The target was a bacterial DNA topoisomerase type IA zinc finger domain-containing protein.

Target sequence: MTETCDKCGGPMKVKRGRFGKFLACANYPQCKSVKPLTTGVACPEPGCTGQLTSRRTKRGKAFYSCSRYPDCKYAIWNKPVKQKCDGCGAPFLVEKYTKAKGAHLACPKCKWEPPKAGEAKP

Starting antibody Fv, numbered sequentially along each chain: VH: EVKLVESGGGLVKPGGSLKLSCTASGISELPFLMSWVRQIPEKRLEWVASIRDSGKAFYPDSVKGRFTISRDNVRNILYLQMSSLRSEDTALYYCARLHDDDYWGQGTLVTVSS VL: DIVMTQAAFSNPVTLGTSASISCRSTKSLLDIIEDTFLYWYLQKPGQSPQLLIYQASNRASGVPDRFSSSGSGTDFTLRISRVEAEDVGVYYCAQSYEYPYTFGGGTKLEIK

Folding the sequences together gives this model.
């Protein structure tokens, strides 16, 4: 258990709910603090110590926002992947889908894509 | 229970300086974002500054360049250094956590008058 | 800057009846991910502000269910059912959609 409850200082536990996994305070129900489960990808906003977490809109569409939301409002639609961009040095790539390529990774900043297995770097 | 206590207010002449402090108890550390909000004598609330735990700070144009928010994450103290004070800065200054899970101090009064 | 507008006084209400307080913003507070950054605060006489409603529709911890909020975009209403004497004070709306964060001028709840 690596997460600490912001309200009471106790440990956090991974739980399953209606909308997937989340973190809840181990002192429930005396402390009802909950947190979204993070992706392990650091928030790119300058001076932000948060990580990107999975969330859903009211209509159920998945997106990814800073764990410090709403104090930090960084949000993206594509799933972040903890893999550094070799094109520009950005700290993460995102999952994309196109009809031509199917599922693939791309840099959200410079659009670099990692080579397929066995391909040489450009 | 979280308790915030502001101090350092007082009477100061225009152009003067003052440093406000806010101490926190009932928490192990200050939250990610802390803020100062002031209340003008006509009951208007005005956001004055916010600071992230990293030290990244945010200000409205009305105080930018004159006020500096800072925090001591070891001692759990929030500060507001005010310089070049004007009569329109006269207000009750609250230390606060804003947004979804708030708490506020009682405020410390700053009066800027010749 | 986003301007938040409130009337200075509510329509006077009798204890035990409902009150409504309106707030208008000059810019939509709905973001692309469908959250609305509208907040309601109550300042009781002699006290600091306290949060009632966060993100337009969620009651803050410890706030009775007779407080509710509705609206979207630029027009918002705080509703208080079964008004009690302890509800007297000034109600502020506020936005955190973008910096600078701004507050409405406050609406004083009046009891007949």
């Amino acid at each position: 258990m690596t997460e600490t409850c912001d309200k009471c200082g106790g440990p956090m536990k991974v739980k399953r709910g209606r909308f997937g996994k989340f973190l809840a305070c181990a002192n429930y129900p005396q402390c009802k603090s909950v947190k979204p489960l993070t992706t392990g990808v650091a928030c790119p906003e300058p001076g932000c110590t948060g990580q990107l977490t999975s969330r859903r809109t009211k209509r159920g569409k998945a997106f990814y926002s800073c764990s410090r939301y709403p104090d930090c409002k960084y949000a993206i639609w594509n799933k972040p992947v903890k893999q550094k961009c070799d094109g520009c040095g950005a700290p993460f790539l995102v999952e994309k889908y196109t009809k031509a390529k199917g599922a693939h990774l791309a840099c959200p900043k410079c659009k670099w894509e990692p080579p397929k297995a066995g391909e040489a770097k450009p | 229970e979280v308790k915030l206590v502001e101090s350092g207010g007082g009477l100061v002449k225009p152009g003067g300086s003052l440093k406000l402090s806010c101490t926190a108890s009932g928490i192990s550390e200050l939250p990610f974002l802390m803020s100062w909000v002031r209340q003008i004598p006509e009951k208007r609330l005005e956001w004055v500054a916010s600071i992230r735990d990293s030290g990244k700070a945010f200000y409205p144009d009305s105080v930018k360049g004159r006020f500096t928010i800072s925090r001591d994450n070891v001692r759990n103290i929030l500060y507001l250094q005010m310089s070049s004070l004007r009569s329109e800065d006269t207000a009750l200054y609250y230390c606060a956590r804003l947004h979804d899970d708030d708490y506020w101090g009682q405020g410390t009064l700053v009066t800027v008058s010749s | 800057d986003i301007v938040m507008t409130q009337a200075a006084f509510s329509n006077p209400v009798t204890l035990g009846t409902s009150a409504s307080i309106s707030c208008r913003s000059t810019k939509s507070l709905l973001d692309i991910i469908e959250d609305t950054f509208l907040y309601w605060y109550l300042q009781k006489p002699g006290q600091s502000p306290q949060l009632l409603i966060y993100q337009a529709s969620n009651r803050a911890s410890g706030v009775p269910d007779r407080f509710s909020s509705s609206g979207s975009g630029t027009d918002f209403t705080l509703r208080i059912s079964r008004v009690e004497a302890e509800d007297v004070g000034v109600y502020y709306c506020a936005q955190s959609y973008e910096y600078p964060y701004t507050f409405g001028g406050g609406t004083k709840l009046e009891i007949k």

Every structure described here, and every gain, loss or tie, is a computed estimate rather than a measurement.

The first variant combined VL D31R, D35N and Q55N. VL D35 had formed a salt bridge with target R55 and a hydrogen bond to Y69, a residue that VL D31 and Q55 only grazed. Following these mutations, the target was predicted to be bound worse than by the starting design, which remained the baseline. No reliable pose emerged, but removing acids and adding an arginine near a basic patch was plausibly unfavorable.

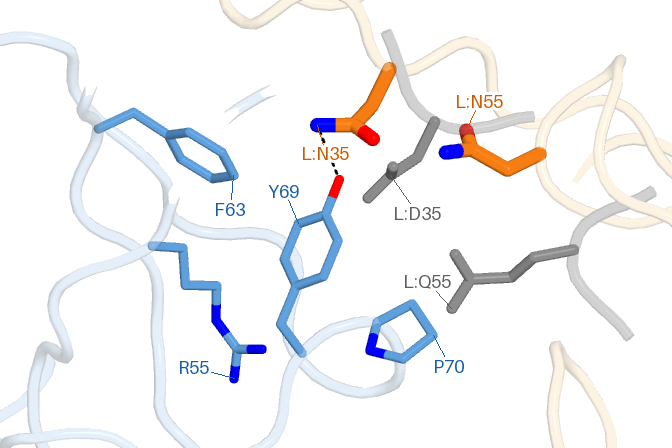
VL D35N and Q55N near target R55, F63, Y69 and P70, with old side chains gray, new ones orange and target residues blue. Here and below, any dashes link polar atoms that lie close in one sampled model; the text goes by what most predictions agree on, which may be fewer bonds.

The second variant carried VH H99Y, VH D101Q and VL E34Q. VH H99 had rested against target P70 and hydrogen-bonded to D71, while the two acids made little contact. With these mutations, the modelled association seemed to deteriorate. The pose was too uncertain to show why.

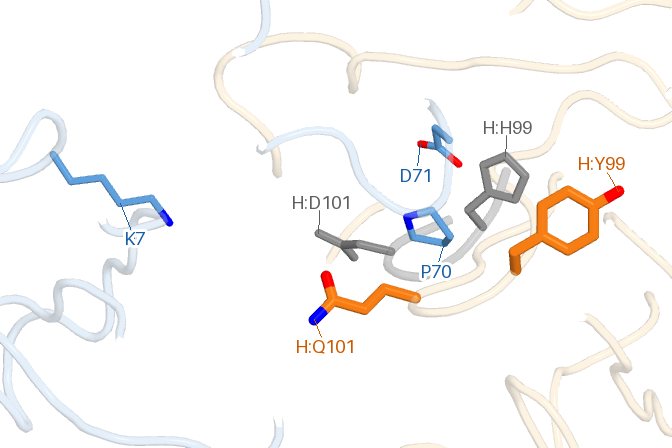
VH H99Y and D101Q with target K7, P70 and D71.

VL Q55Y was tested alone, at a CDR-L2 position that brushed target Y69 and P70. Introducing it decreased the predicted affinity. The complex could not be modelled confidently, so crowding by the larger ring was only a guess.

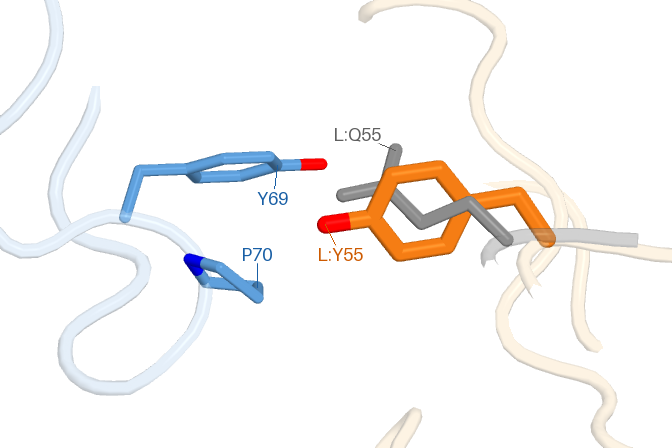
VL Q55Y beside target Y69 and P70.

Next came VH D100N with VL I32M and I33H. VH D100 had leaned on target P70, VL I32 had skimmed W77, and VL I33 had lain against F63, Y69, A75 and W77. Following these mutations, the target was expected to be bound better, and the variant became the baseline. VL M32 spread across target F63, A75, I76 and W77, while VL H33 hydrogen-bonded to S65. VH N100 drew back from target P70, and the R55 salt bridge disappeared. A flexible hydrophobe beside a polar ring probably suited this surface, though no mutation was isolated.

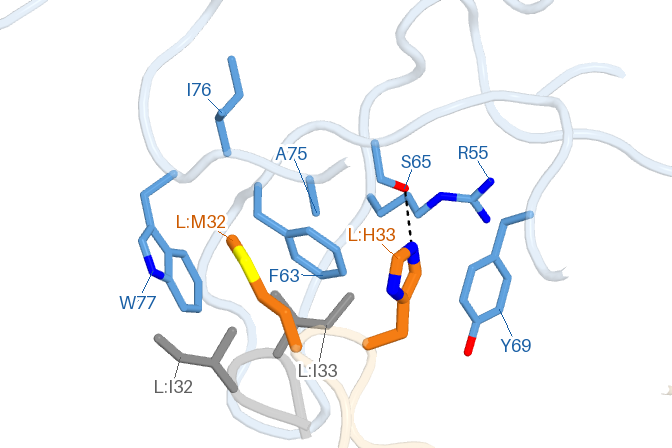
VL I33H and I32M among target R55, F63, S65, Y69, A75, I76 and W77.

VH L33N was then joined by VL D31M and H33V. VH L33 had touched target D71, VL D31 had grazed Y69 and K73, and VL H33 had supplied the S65 bond. With these mutations, the computed association seemed to deteriorate sharply. VH N33 still met target D71 and VL M31 reached K73, but VL V33 touched only F63 and W77. Valine's inability to bond to S65 may have contributed, as may the loss of VH D53's hydrogen bond to target T49.

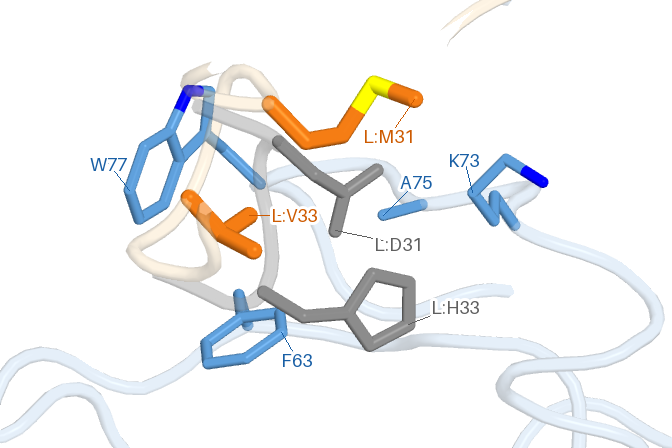
VL H33V and D31M with target F63, K73, A75 and W77, the old binder laid onto the new pose.

Another variant combined VH F32H with VL D31N and F37T. VH F32 had covered target C48, R68 and D71, VL F37 had covered Y69, P70 and K73, and VL D31 was still peripheral. Introducing these mutations lowered the predicted affinity. VH H32 and VL N31 gained hydrogen bonds to target R68 and Y69, respectively, but the short VL T37 lost contact and CDR-H2 lost its bonds to T49 and G47. Those losses probably outweighed the gains.

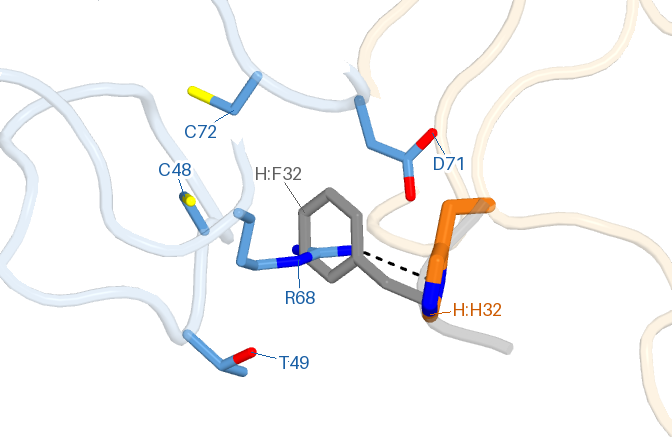
VH F32H with target C48, T49, R68, D71 and C72.

VH K56Y changed a single CDR-H2 residue lying against target P46 and G47. Following this mutation, the target was predicted to be bound better, making this the baseline. The tyrosine touched the same residues. Its flat ring likely covered the proline and exposed glycine backbone better than a mobile, charged lysine.

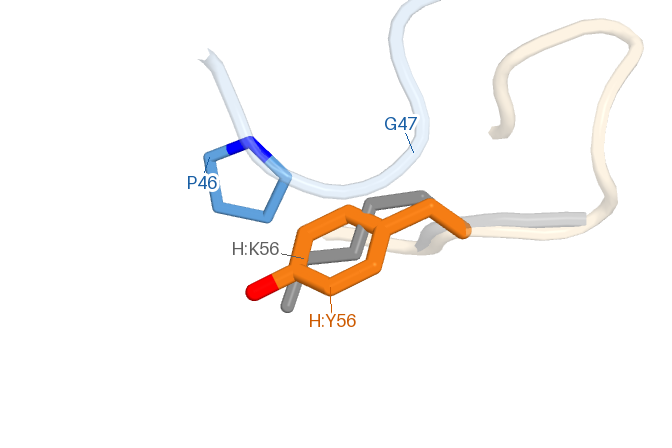
VH K56Y against target P46 and G47.

VH F32H returned, now with VL F37L and S96L. The phenylalanines had kept their earlier partners, and the backbone of VL S96 had hydrogen-bonded to target K73. With these mutations, the modelled association seemed to improve, and all three entered the baseline. VH H32 bonded to target R68, which lost its salt bridge with VH D53. VL L37 lay against target K73, VL L96 kept the backbone bond, and VH H99 and VL Y101 gained bonds to that lysine. Since VH F32H had also appeared in a weaker variant, its companions probably mattered: leucine could shelter the lysine's aliphatic stem where threonine had fallen short.

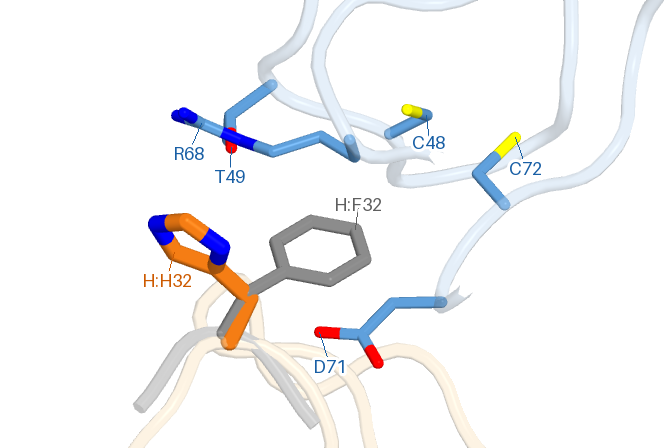
VH F32H alongside target C48, T49, R68, D71 and C72.

The following variant carried VH R52M, VH H99S and VL Y101D. VH R52 had bonded to the target P46 backbone and touched C48, while the other two had bonded to K73. Introducing these mutations decreased the computed affinity. VH M52 contacted target G47 and C48 without a hydrogen bond, VH S99 turned to D71, and VL D101 made no lasting contact despite its charge. Losing bonds at P46, K73 and also T49 was the likely cost.

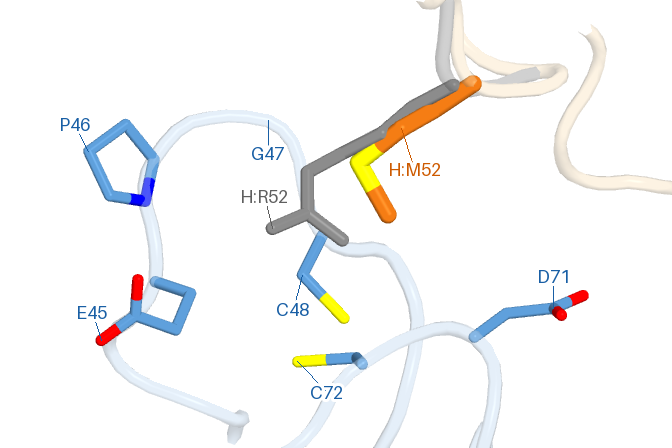
VH R52M with target E45, P46, G47, C48, D71 and C72.

VH L33Y was tried with VL D31Y and D35S. The leucine had touched target D71, and both aspartates had hydrogen-bonded to Y69. Following these mutations, the target was expected to be bound worse than by the baseline. VH Y33 and VL S35 kept those contacts, and VL Y31 reached target F63, Y69, K73 and A75. However, VL M32 left target I76 and VL H33 left R55 and F63, suggesting that the added ring displaced its neighbors.

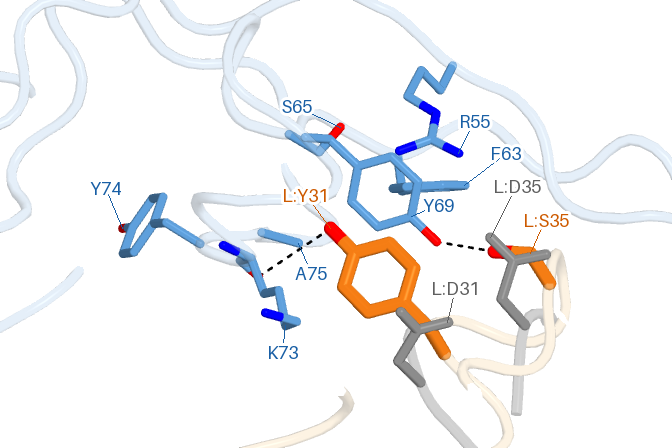
VL D31Y and D35S among target R55, F63, S65, Y69, K73, Y74 and A75.

VH L33W, R52S and S54W altered residues that had touched target D71, bonded to the P46 backbone and bonded to the G47 backbone, respectively. With these mutations, the predicted association seemed to deteriorate greatly. No trustworthy pose was obtained, though two bulky indoles may have been hard to fit against this loop.

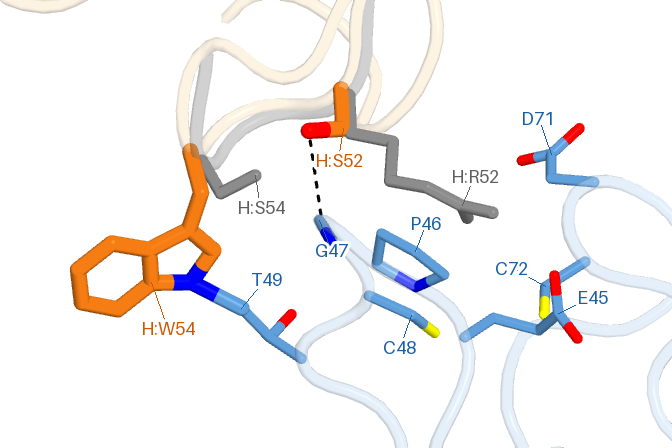
VH R52S and S54W near target E45 through T49, D71 and C72.

VH R52K and Y56V were paired with VL H33P. The VH residues had held target P46 through C48, and VL H33 had contacted R55, F63, S65 and Y69. Introducing these mutations markedly decreased the modelled affinity. VH K52 kept the target P46 backbone bond, but VH V56 touched only G47 and VL P33 only F63 and Y69. Losing both proline coverage and the S65 bond probably hurt, and a restored R55 salt bridge did not compensate.

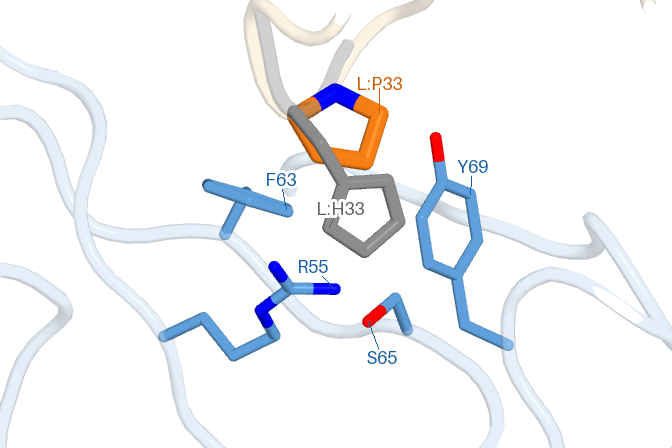
VL H33P with target R55, F63, S65 and Y69.

Then came VH D53E, VH H99K and VL L96F. VH D53 had bonded to target T49, and the other two to K73. Following these mutations, the target was predicted to be bound about as well as by the baseline, which was retained. VH E53 kept the target T49 bond and added a salt bridge to R68, VH K99 bonded to the P70 backbone, and VL F96 disengaged. These gains, with a salt bridge from VH R52 to target E45, apparently offset the lost K73 bonds.

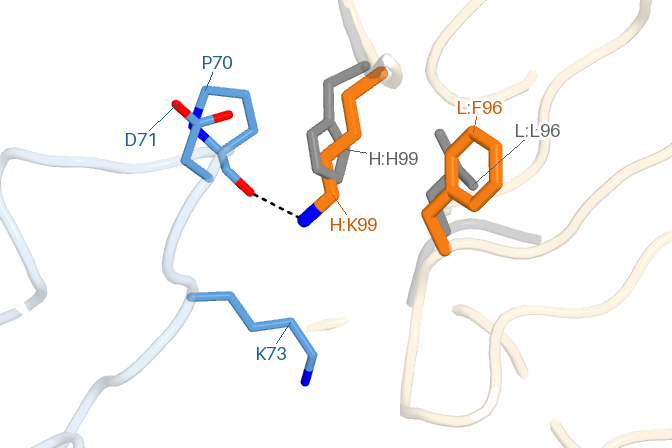
VH H99K and VL L96F with target P70, D71 and K73.

VH D53G, VH S54D and VL E34F replaced residues that had hydrogen-bonded to target T49, the G47 backbone and the K58 backbone, respectively. With these mutations, the computed association seemed to deteriorate steeply. VH D54 still bonded to target G47 through its backbone, but VH G53 scarcely reached the target and VL F34 touched only T57. The lost T49 and K58 bonds, along with that from VH H32 to target R68, were plausible causes.

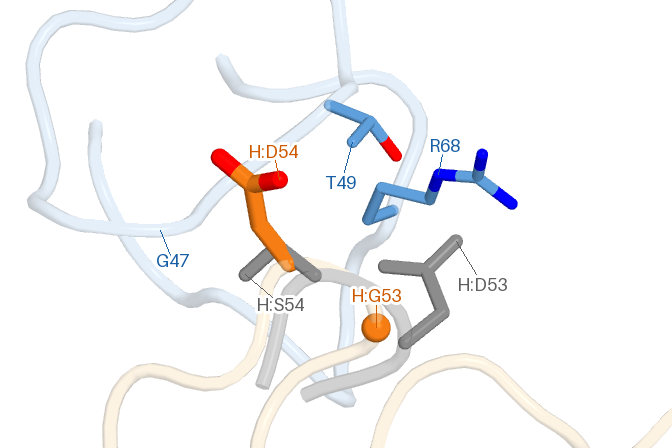
VH S54D and D53G beside target G47, T49 and R68.

VH H32E and H99W were combined with VL M32I. The histidines had bonded to target R68 and K73, respectively, and the methionine had spanned F63, A75, I76 and W77. Introducing these mutations greatly reduced the predicted affinity. VH E32 formed a salt bridge with target R68 but sat close to D71, suggesting charge repulsion. VH W99 touched target K73 without bonding, VL I32 missed I76, and the T49 bond was lost.

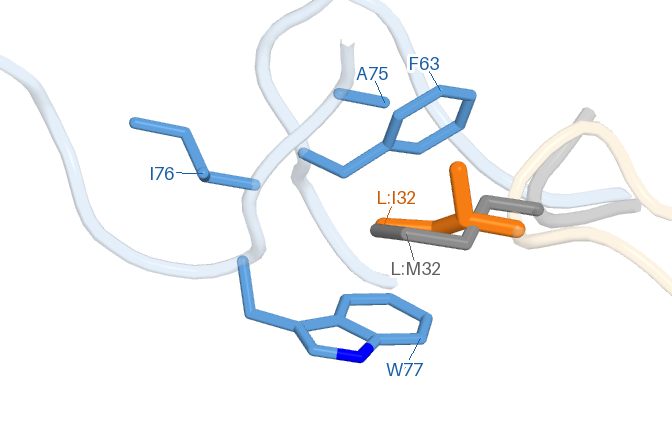
VL M32I against target F63, A75, I76 and W77.

A further variant carried VH R52Y with VL H33F and E34D, at positions that had bonded to the target P46 backbone, S65 and the K58 backbone, respectively. Following these mutations, the target was expected to be bound far worse than by the baseline. No dependable pose explained this, although phenylalanine could not have kept the S65 bond.

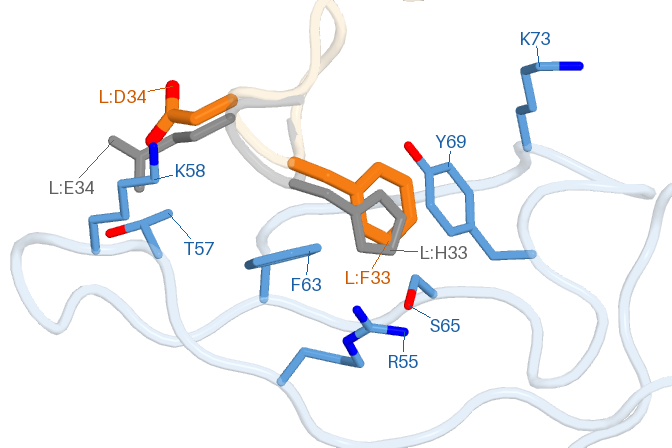
VL H33F and E34D with target R55, T57, K58, F63, S65, Y69 and K73.

The best design carried VH F32H, K56Y and D100N with VL I32M, I33H, F37L and S96L. It was predicted to bind far better than the starting design, with a confidently modelled interface.

Final sequence: VH: EVKLVESGGGLVKPGGSLKLSCTASGISELPHLMSWVRQIPEKRLEWVASIRDSGYAFYPDSVKGRFTISRDNVRNILYLQMSSLRSEDTALYYCARLHNDDYWGQGTLVTVSS VL: DIVMTQAAFSNPVTLGTSASISCRSTKSLLDMHEDTLLYWYLQKPGQSPQLLIYQASNRASGVPDRFSSSGSGTDFTLRISRVEAEDVGVYYCAQLYEYPYTFGGGTKLEIK

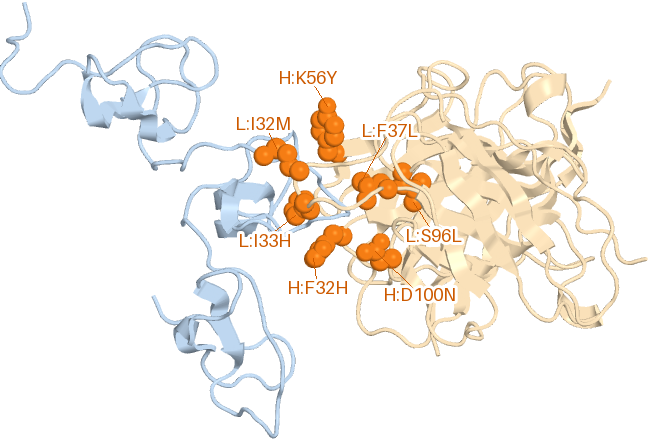
The final complex, with the target pale blue, the binder pale orange and side chains that differ from the start as orange spheres.

The predictions favored an aromatic ring at VH 56 over target P46 and G47, the only improvement traced to one mutation. The remaining preferences were inferred from combinations. In CDR-H2, they were an arginine at VH 52 and a serine at VH 54 for the target loop's backbone, and an acid at VH 53 for target T49. Histidine at VH 32 suited target R68 without placing a negative charge beside D71, which paired with VH R97.

In CDR-L1, the predictions favored a long, flexible hydrophobe at VL 32 for target F63, A75, I76 and W77, and histidine at VL 33 for S65. They also favored keeping the acids at VL 31, 34 and 35, which bonded to target Y69 and the K58 backbone. Target K73 was met by leucine at VL 37 and by hydrogen bonds from VH H99, VL Y101 and the VL 96 backbone, although those bonds appeared tradable.

Changes to avoid were those found in variants with weaker predicted binding: nonpolar replacements for VL H33, bulky rings at VL 31, VL 55, VH 33 or VH 99, and combinations that broke the bond to target T49.